# Fitting a nanobody to ApaG

How does a binder cover a surface on which greasy side chains, charged groups and exposed backbone lie side by side? Burying hydrocarbon is favorable, but a polar group stripped of its water needs a new partner. That was the problem posed by a patch of strands and loops on the Co2+/Mg2+ efflux protein ApaG from Bacteroidota.

Here is the target: MKLARQISSIQVSAKVEYLFAQSIPDQHQFVFKYTISIFNGSLEYITIWSREWTITDAVGKTLFVKGAGIVGQTPCIAPGSTHTYSSFCNFSTEWGRMRGCYWATDASGASVKIDIPAFLLHSVALLN

And here is the starting nanobody: EVQLVESGGGLVQAGGSLRLSCVASGITVGTEALAWYRQPPGNERDWVATIFGNRAKYADSVKGRFTVSRDNAKNTLYLQMNSLEPEDTATYYCWDMLNDIWGQGTLVTVSS

The predicted pose of the binder on its target:
Amino acid sequence: MKLARQISSIQVSAKVEYLFAQSIPDQHQFVFKYTISIFNGSLEYITIWSREWTITDAVGKTLFVKGAGIVGQTPCIAPGSTHTYSSFCNFSTEWGRMRGCYWATDASGASVKIDIPAFLLHSVALLN
Amino acid sequence: EVQLVESGGGLVQAGGSLRLSCVASGITVGTEALAWYRQPPGNERDWVATIFGNRAKYADSVKGRFTVSRDNAKNTLYLQMNSLEPEDTATYYCWDMLNDIWGQGTLVTVSS
């Protein structure tokens, strides 16, 4: 197993939207759309092969997810470019947290770990 | 960085009350989701309560007896524990959900 290097020139951000029409609060179903932007500030192409998520709800219950690709693809991100995608997460509580990482390869084929900073997911109703 | 320090633990008789404090210090932007956990002697950490904004959720074992609250001016999370039972004996920890940061814990012992 080769150690994966961290690359600080790759920046990951998340934007969250609560999907009111797809949520059924009476059945403890809270659906969120999250949009991830991955900026490659490095000088080389980066190809993402897999993701890992740690998902924690409001009652402390944690779920770990690992999977190949992102939304069925293995994007190759050019220097200075951004890859953006959206996906969905269903929570049993009105708020929660997601964090994780992507596993990628650089232009030389070496393993790269890209951290996904933690972000909170919550419905607008919690603002009152 | 965020640091959490619990206090207020001690020895109390069954039926008694105790209030725990968790003071957050350092850079605390986004500490909206905070929780209490407890670890009974020889057991795993159990979730007790979570607060987000003005909303709180509680474990079934403490509903009606425990109340979580916060004082944002003091960056302090509180746990008011009433009608304490020997089963509540544990080290109590606070947890910052966003930053995944734990305090060192404060011991509560409930004697029968």

Numbering runs sequentially along each chain, without an antibody scheme. All structures and binding effects came from computation, and none was measured.

At the start, the binder's CDR2 loop lay against target Ala58, Glu94, Trp95 and His122, while CDR3 reached target Arg97, Arg99 and Ala118 through Leu120. Each step altered the best design so far, which we will call the working design.

## 1. Arg55 to Met

With Arg55 to Met, the predicted interface was better than the starting one. The arginine had formed a salt bridge with target Glu94 and leaned on Leu126. Methionine gave up the charge pair but touched both residues and added target Trp95, suggesting that nonpolar contact was worth more here. This became the working design.

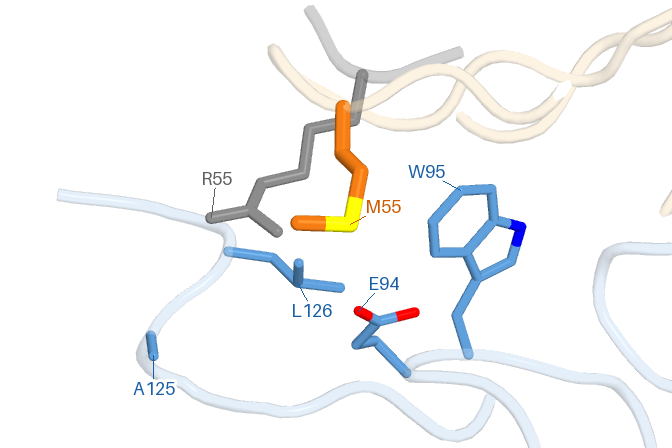
Arg55 to Met, with the old side chain gray, the new one orange, and target Glu94, Trp95 and Leu126 blue. In every panel, a dashed line is a polar contact in that particular model; the text goes by what most predictions agree on, which may be fewer bonds.

## 2. Trp95 to Phe, Asp100 to Tyr

Binder Trp95 to Phe with Asp100 to Tyr yielded a design predicted to grip far less firmly. The tryptophan had rested on target Thr56, and the aspartate had paired with target Arg99. The variant could not be placed reliably, so neither substitution could be singled out, and both were dropped.

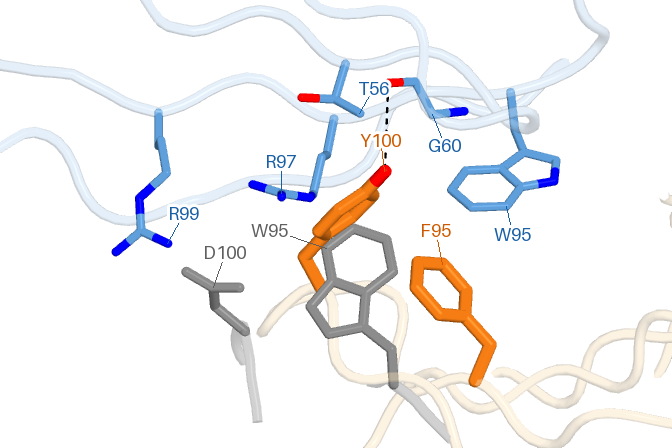
Binder Trp95 to Phe and Asp100 to Tyr, with target Thr56, Arg97 and Arg99.

## 3. Gly30 to Phe, Ala33 to Pro

CDR1 was altered by Gly30 to Phe and Ala33 to Pro, and the modelled grip tightened. Proline kept alanine's contact with target Leu120 and also met target Trp95, as might suit a compact ring beside an aromatic one. Phenylalanine only grazed target Leu127, where glycine had made no lasting contact. This step could not divide the credit, and both were carried forward.

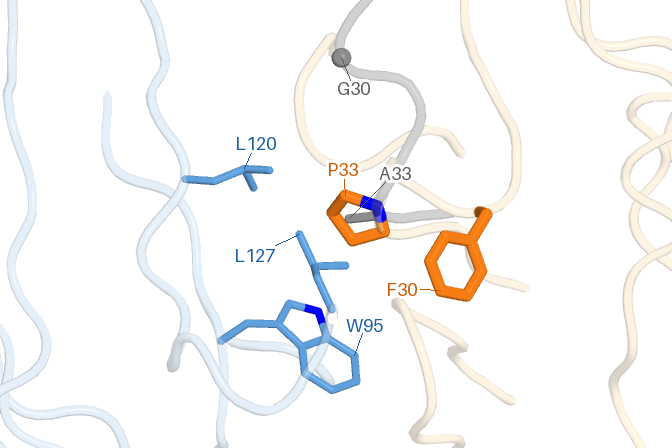
Gly30 to Phe and Ala33 to Pro, with target Trp95, Leu120 and Leu127.

## 4. Leu98 to Tyr

The computed interface for Leu98 to Tyr was worse than the working design's. Tyrosine kept this CDR3 position against target Ala118, Phe119 and Leu120, even hydrogen bonding to the Ala118 backbone. But binder Pro33 lost target Trp95, and binder Asp100 lost its salt bridge. Perhaps the ring displaced its neighbors. Leucine stayed.

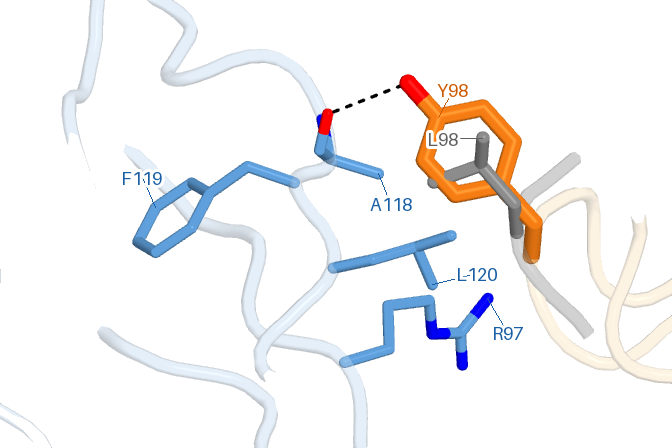
Leu98 to Tyr, with target Arg97, Ala118, Phe119 and Leu120.

## 5. Phe52 to Trp

Phe52 to Trp gave a binder expected to hold far less firmly. From CDR2, phenylalanine had touched target Trp95, His122, Leu126 and Leu127. Tryptophan traded Leu127 for Leu120, while binder Pro33 came away from target Trp95. The larger ring may have fitted this shared patch poorly, and it was not kept.

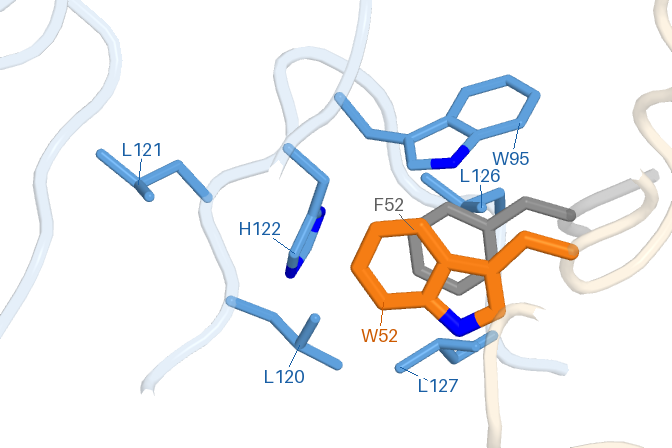
Phe52 to Trp, with target Trp95, Leu120, His122, Leu126 and Leu127.

## 6. Asn99 to Arg

The binder was altered by Asn99 to Arg, and its predicted grip tightened. Neither side chain made steady contact with the target, so the contacts did not explain the gain. The arginine joined the working design.

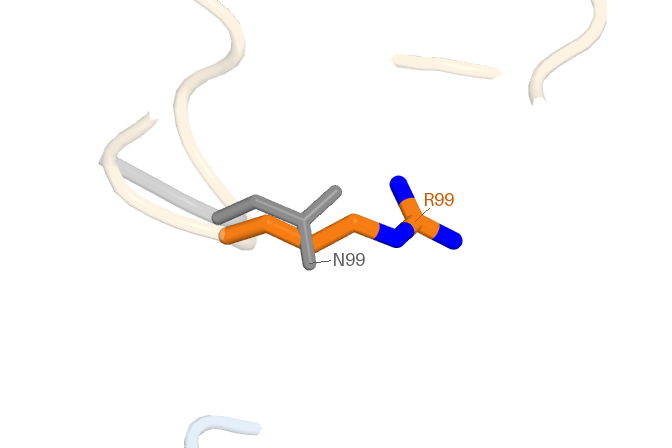
Binder Asn99 to Arg, with no target residue near enough to draw.

## 7. Phe52 to Lys

For Phe52 to Lys, the predicted interface was far worse. Phenylalanine had by now settled among target Trp95, Leu120, His122, Val124 and Leu126, whereas the lysine variant had no dependable binding geometry. A flexible, charged chain was presumably a poor substitute in such nonpolar surroundings. Phenylalanine remained.

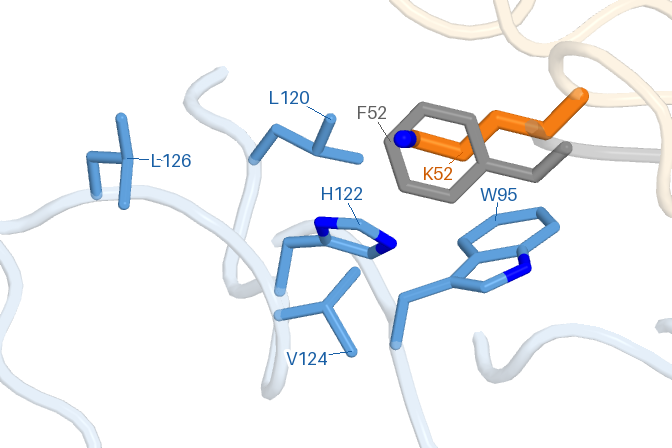
Phe52 to Lys, with target Trp95, Leu120, His122, Val124 and Leu126.

## 8. Thr50 to Arg

Thr50 to Arg produced a binder computed to grip much less firmly. Threonine had simply rested on target Trp95. Arginine also reached target Ala58, Val59 and Thr93 and formed a salt bridge with Glu94. Meanwhile, binder Phe30, Phe52 and Lys57 lost target Leu126, Val124 and Ala58, respectively. A long cation may have crowded the area that Lys57 already served, and it was set aside.

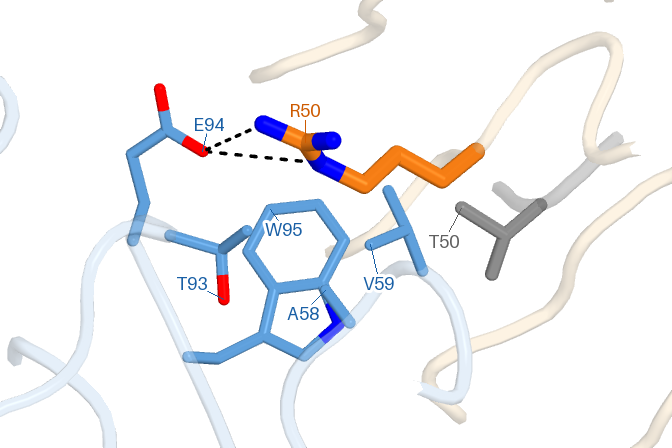
Thr50 to Arg, with target Ala58, Val59, Thr93, Glu94 and Trp95.

## 9. Pro33 to Ala

The substitution Pro33 to Ala loosened the modelled grip greatly. Alanine still touched target Trp95 and Leu120, but contacts shifted elsewhere: among other changes, binder Phe52 lost target Leu120 and binder Met97 lost target Asp57. This reversal isolated the proline's value, which may have come from its ring restraining the CDR1 backbone. Proline was retained.

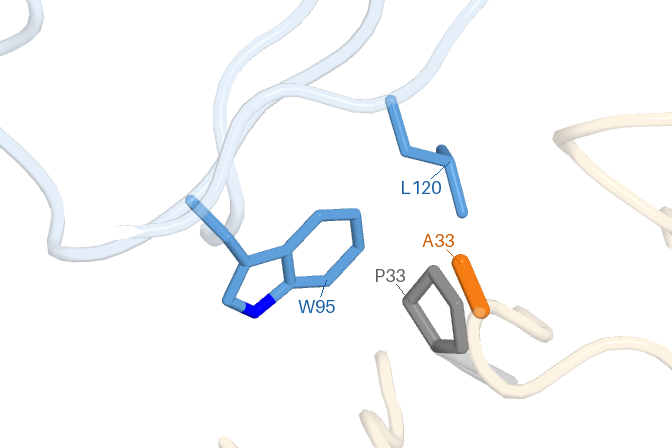
Pro33 to Ala, with target Trp95 and Leu120.

## 10. Thr50 to Lys, Lys57 to Phe

With Thr50 to Lys and Lys57 to Phe, the computed interface was far worse. Lys57 had lain along target Ala58, Val59, Thr93 and Trp95, pairing its charge with Glu94. Phenylalanine could not form that bridge, and a lysine at binder position 50 apparently did not compensate. No trustworthy complex emerged, and neither substitution was kept.

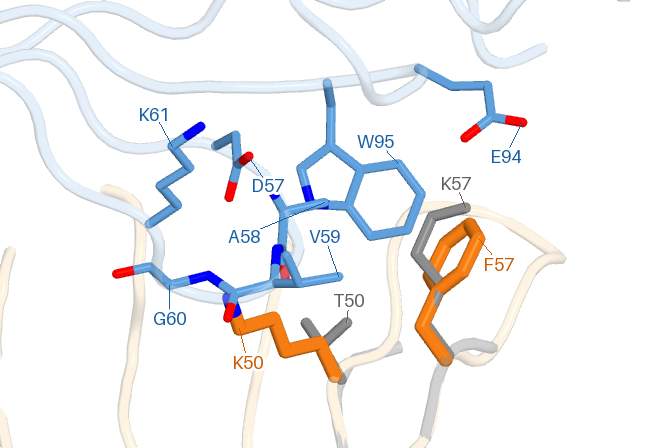
Thr50 to Lys and Lys57 to Phe, overlaid on the earlier design's pose, with target Ala58, Val59, Glu94 and Trp95.

## 11. Phe52 to Tyr

Phe52 to Tyr yielded a binder predicted to hold much less firmly. Tyrosine kept target Trp95, His122 and Leu126 but lost Leu120 and Val124. The only chemical difference was a hydroxyl, suggesting little tolerance here for extra length or polarity. The working design stood.

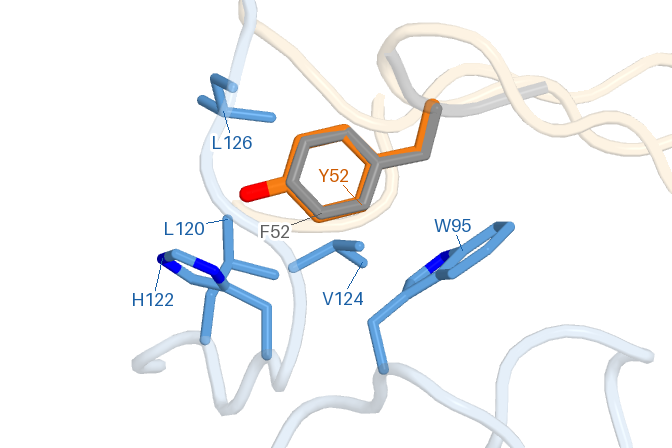
Phe52 to Tyr, with target Trp95, Leu120, His122, Val124 and Leu126.

## 12. Leu98 to Phe

Changing Leu98 to Phe sharply loosened the expected grip. The ring met target Ala118, Phe119 and Leu120 as leucine had, but binder Phe30 lost target Leu126 and binder Lys57 lost target Ala58. As with tyrosine, an aromatic ring here seemed to cost contacts elsewhere, and leucine kept its place.

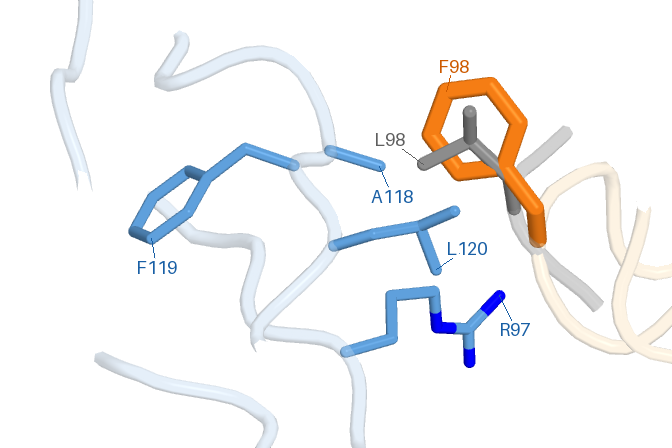
Leu98 to Phe, with target Arg97, Ala118, Phe119 and Leu120.

## 13. Phe30 to Val, Thr50 to Asn, Phe52 to Trp, Leu98 to Met

The predicted interface for Phe30 to Val, Thr50 to Asn, Phe52 to Trp and Leu98 to Met together was far worse. In the working design, Phe30 lay against target Leu126, Leu127 and Asn128, but the variant's placement was too uncertain for comparison. Trp52 had already fared badly alone and may have contributed. The whole set was discarded.

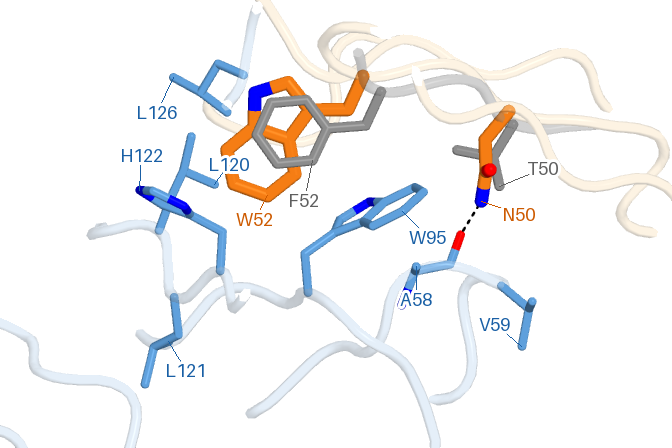
Thr50 to Asn and Phe52 to Trp, with target Ala58, Trp95, Leu120 and His122.

## 14. Phe30 to Val, Pro33 to Asp, Met55 to Ile, Leu98 to Tyr

Phe30 to Val, Pro33 to Asp, Met55 to Ile and Leu98 to Tyr gave a binder modelled to grip far less firmly. It found no convincing position on the target. Putting a carboxylate where proline had met target Trp95 and Leu120 was plausibly costly, though the step could not separate the effects. None went forward.

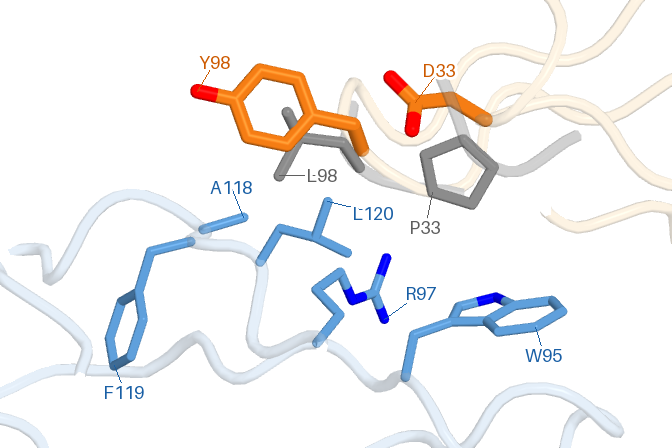
Pro33 to Asp and Leu98 to Tyr, overlaid on the earlier design's pose, with target Trp95, Ala118 and Leu120.

## 15. Gly53 to Phe

The binder was altered by Gly53 to Phe, and its computed grip loosened. Glycine had only brushed target Leu126. The new ring reached target Leu127, but binder Phe30 lost target Leu126 and binder Phe52 lost target Leu120. Added bulk, or the loss of glycine's backbone freedom, may have unsettled CDR2. Glycine stayed.

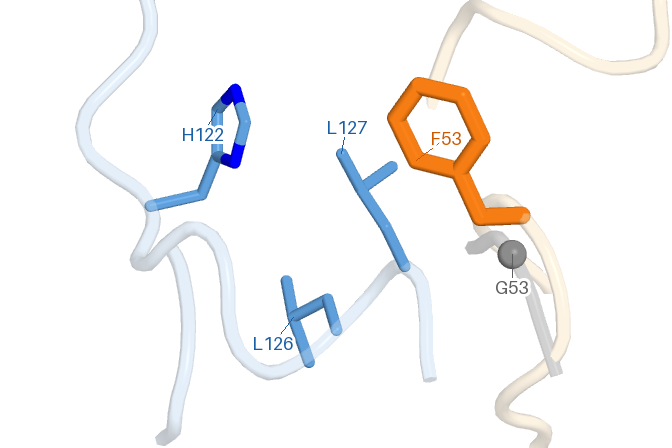
Gly53 to Phe, with target His122, Leu126 and Leu127.

## 16. Pro33 to Leu, Phe52 to Val, Lys57 to Val, Leu98 to Trp

With Pro33 to Leu, Phe52 to Val, Lys57 to Val and Leu98 to Trp, the modelled interface was far worse. Binder Pro33, Phe52 and Lys57 had all touched target Trp95, so its surroundings changed just as the charge pairing with target Glu94 was removed. Without a reliable structure the cause remained open, and the working design was unchanged.

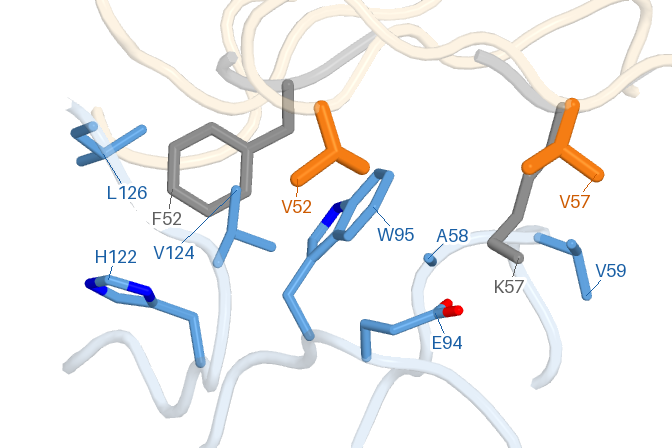
Phe52 to Val and Lys57 to Val, overlaid on the earlier design's pose, with target Glu94, Trp95 and His122.

## 17. Phe30 to Met, Thr50 to Ser, Met97 to Phe, Asp100 to Ile

Phe30 to Met, Thr50 to Ser, Met97 to Phe and Asp100 to Ile yielded a binder predicted to grip more firmly. Binder Phe97 preserved methionine's contacts with target Thr56, Asp57, Trp95, Gly96 and Arg97, including the backbone hydrogen bond to Arg97, and added Leu120. Binder Ile100 replaced a salt bridge with packing against target Arg97 and Arg99, a reminder that arginine offers a hydrocarbon stem as well as a charge.

Binder Ser50 stayed against target Trp95 and hydrogen bonded to the backbone of target Ala58, while Met30 made no persistent contact. Better packing by CDR3 was a plausible explanation, but no substitution was tested alone. All four entered the working design.

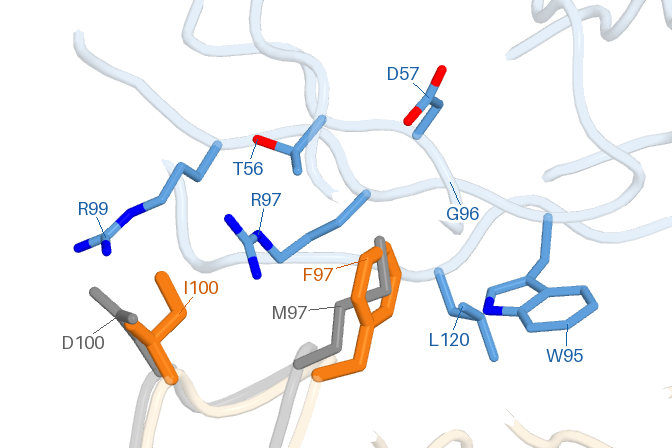
Met97 to Phe and Asp100 to Ile, with target Thr56, Trp95, Arg97, Arg99 and Leu120.

## 18. Ser50 to Leu, Ile51 to Phe, Phe52 to Tyr, Ile100 to Leu

Together, Ser50 to Leu, Ile51 to Phe, Phe52 to Tyr and Ile100 to Leu greatly loosened the predicted grip. The variant's contacts could not be assigned with confidence. Leucine lacked serine's hydroxyl for bonding to target Ala58, and Tyr52 had been unfavorable alone, so either could have contributed. The set was dropped.

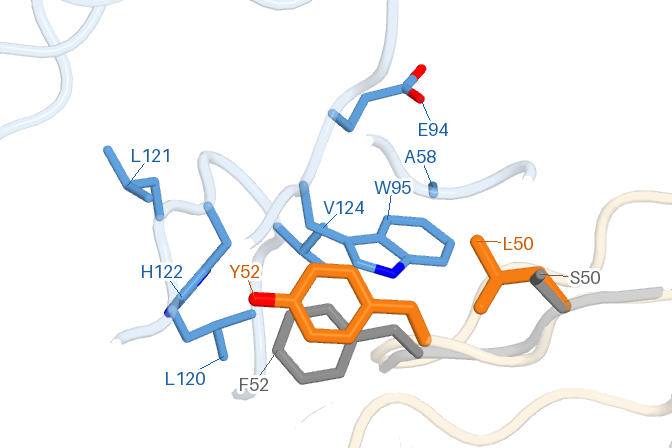
Ser50 to Leu and Phe52 to Tyr, overlaid on the earlier design's pose, with target Ala58, Trp95 and His122.

## 19. Leu98 to Tyr

In this newer background, the computed interface for Leu98 to Tyr was worse than the working design's. Tyrosine again hydrogen bonded to the backbone of target Ala118, but lost leucine's contact with target Arg97. The bond apparently did not make up for a poorer fit, and leucine was kept.

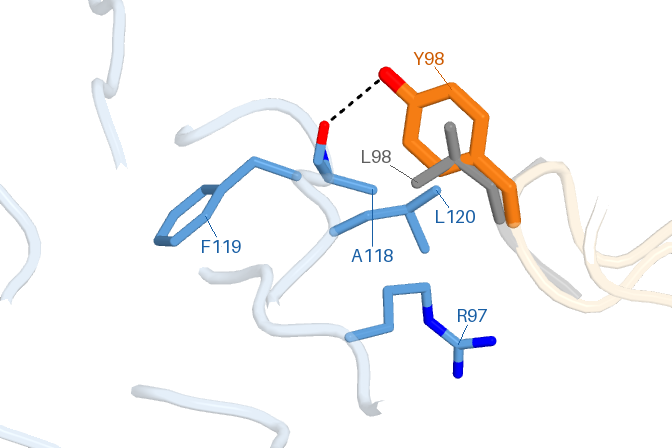
Leu98 to Tyr, with target Arg97, Ala118, Phe119 and Leu120.

## What ApaG asked of a binder

The best design came from step 17 and was predicted to bind far better than the start, with a confidently modelled interface. It carried the new residues Met30, Pro33, Ser50, Met55, Phe97, Arg99 and Ile100.

Here is its sequence: EVQLVESGGGLVQAGGSLRLSCVASGITVMTEPLAWYRQPPGNERDWVASIFGNMAKYADSVKGRFTVSRDNAKNTLYLQMNSLEPEDTATYYCWDFLRIIWGQGTLVTVSS

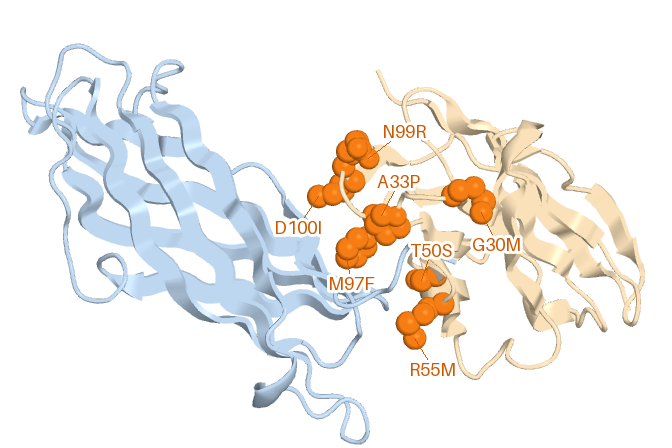
The final complex, with the target pale blue, the binder pale orange and side chains that differ from the start as orange spheres.

The predictions favored surrounding target Trp95 with closely fitted nonpolar side chains: proline at binder position 33, phenylalanine at 52 and methionine at 55. Beside them, the best design had a small hydroxyl side chain at 50 facing the target backbone, a lysine at 57 paired with target Glu94, and framework Trp47 on target Val59. In CDR3, the predictions favored leucine at 98 against target Ala118 through Leu120. Binder Phe97 and Ile100 were supported only as part of a group, and binder Arg99 helped for no visible reason.

The predictions argued against a larger, more polar or charged residue at binder position 52, aromatic rings at 98, phenylalanine at 53, arginine at 50 and removing the proline at 33. On this surface, they repeatedly preferred preserving the neighbors' fit to gaining a new salt bridge or hydrogen bond.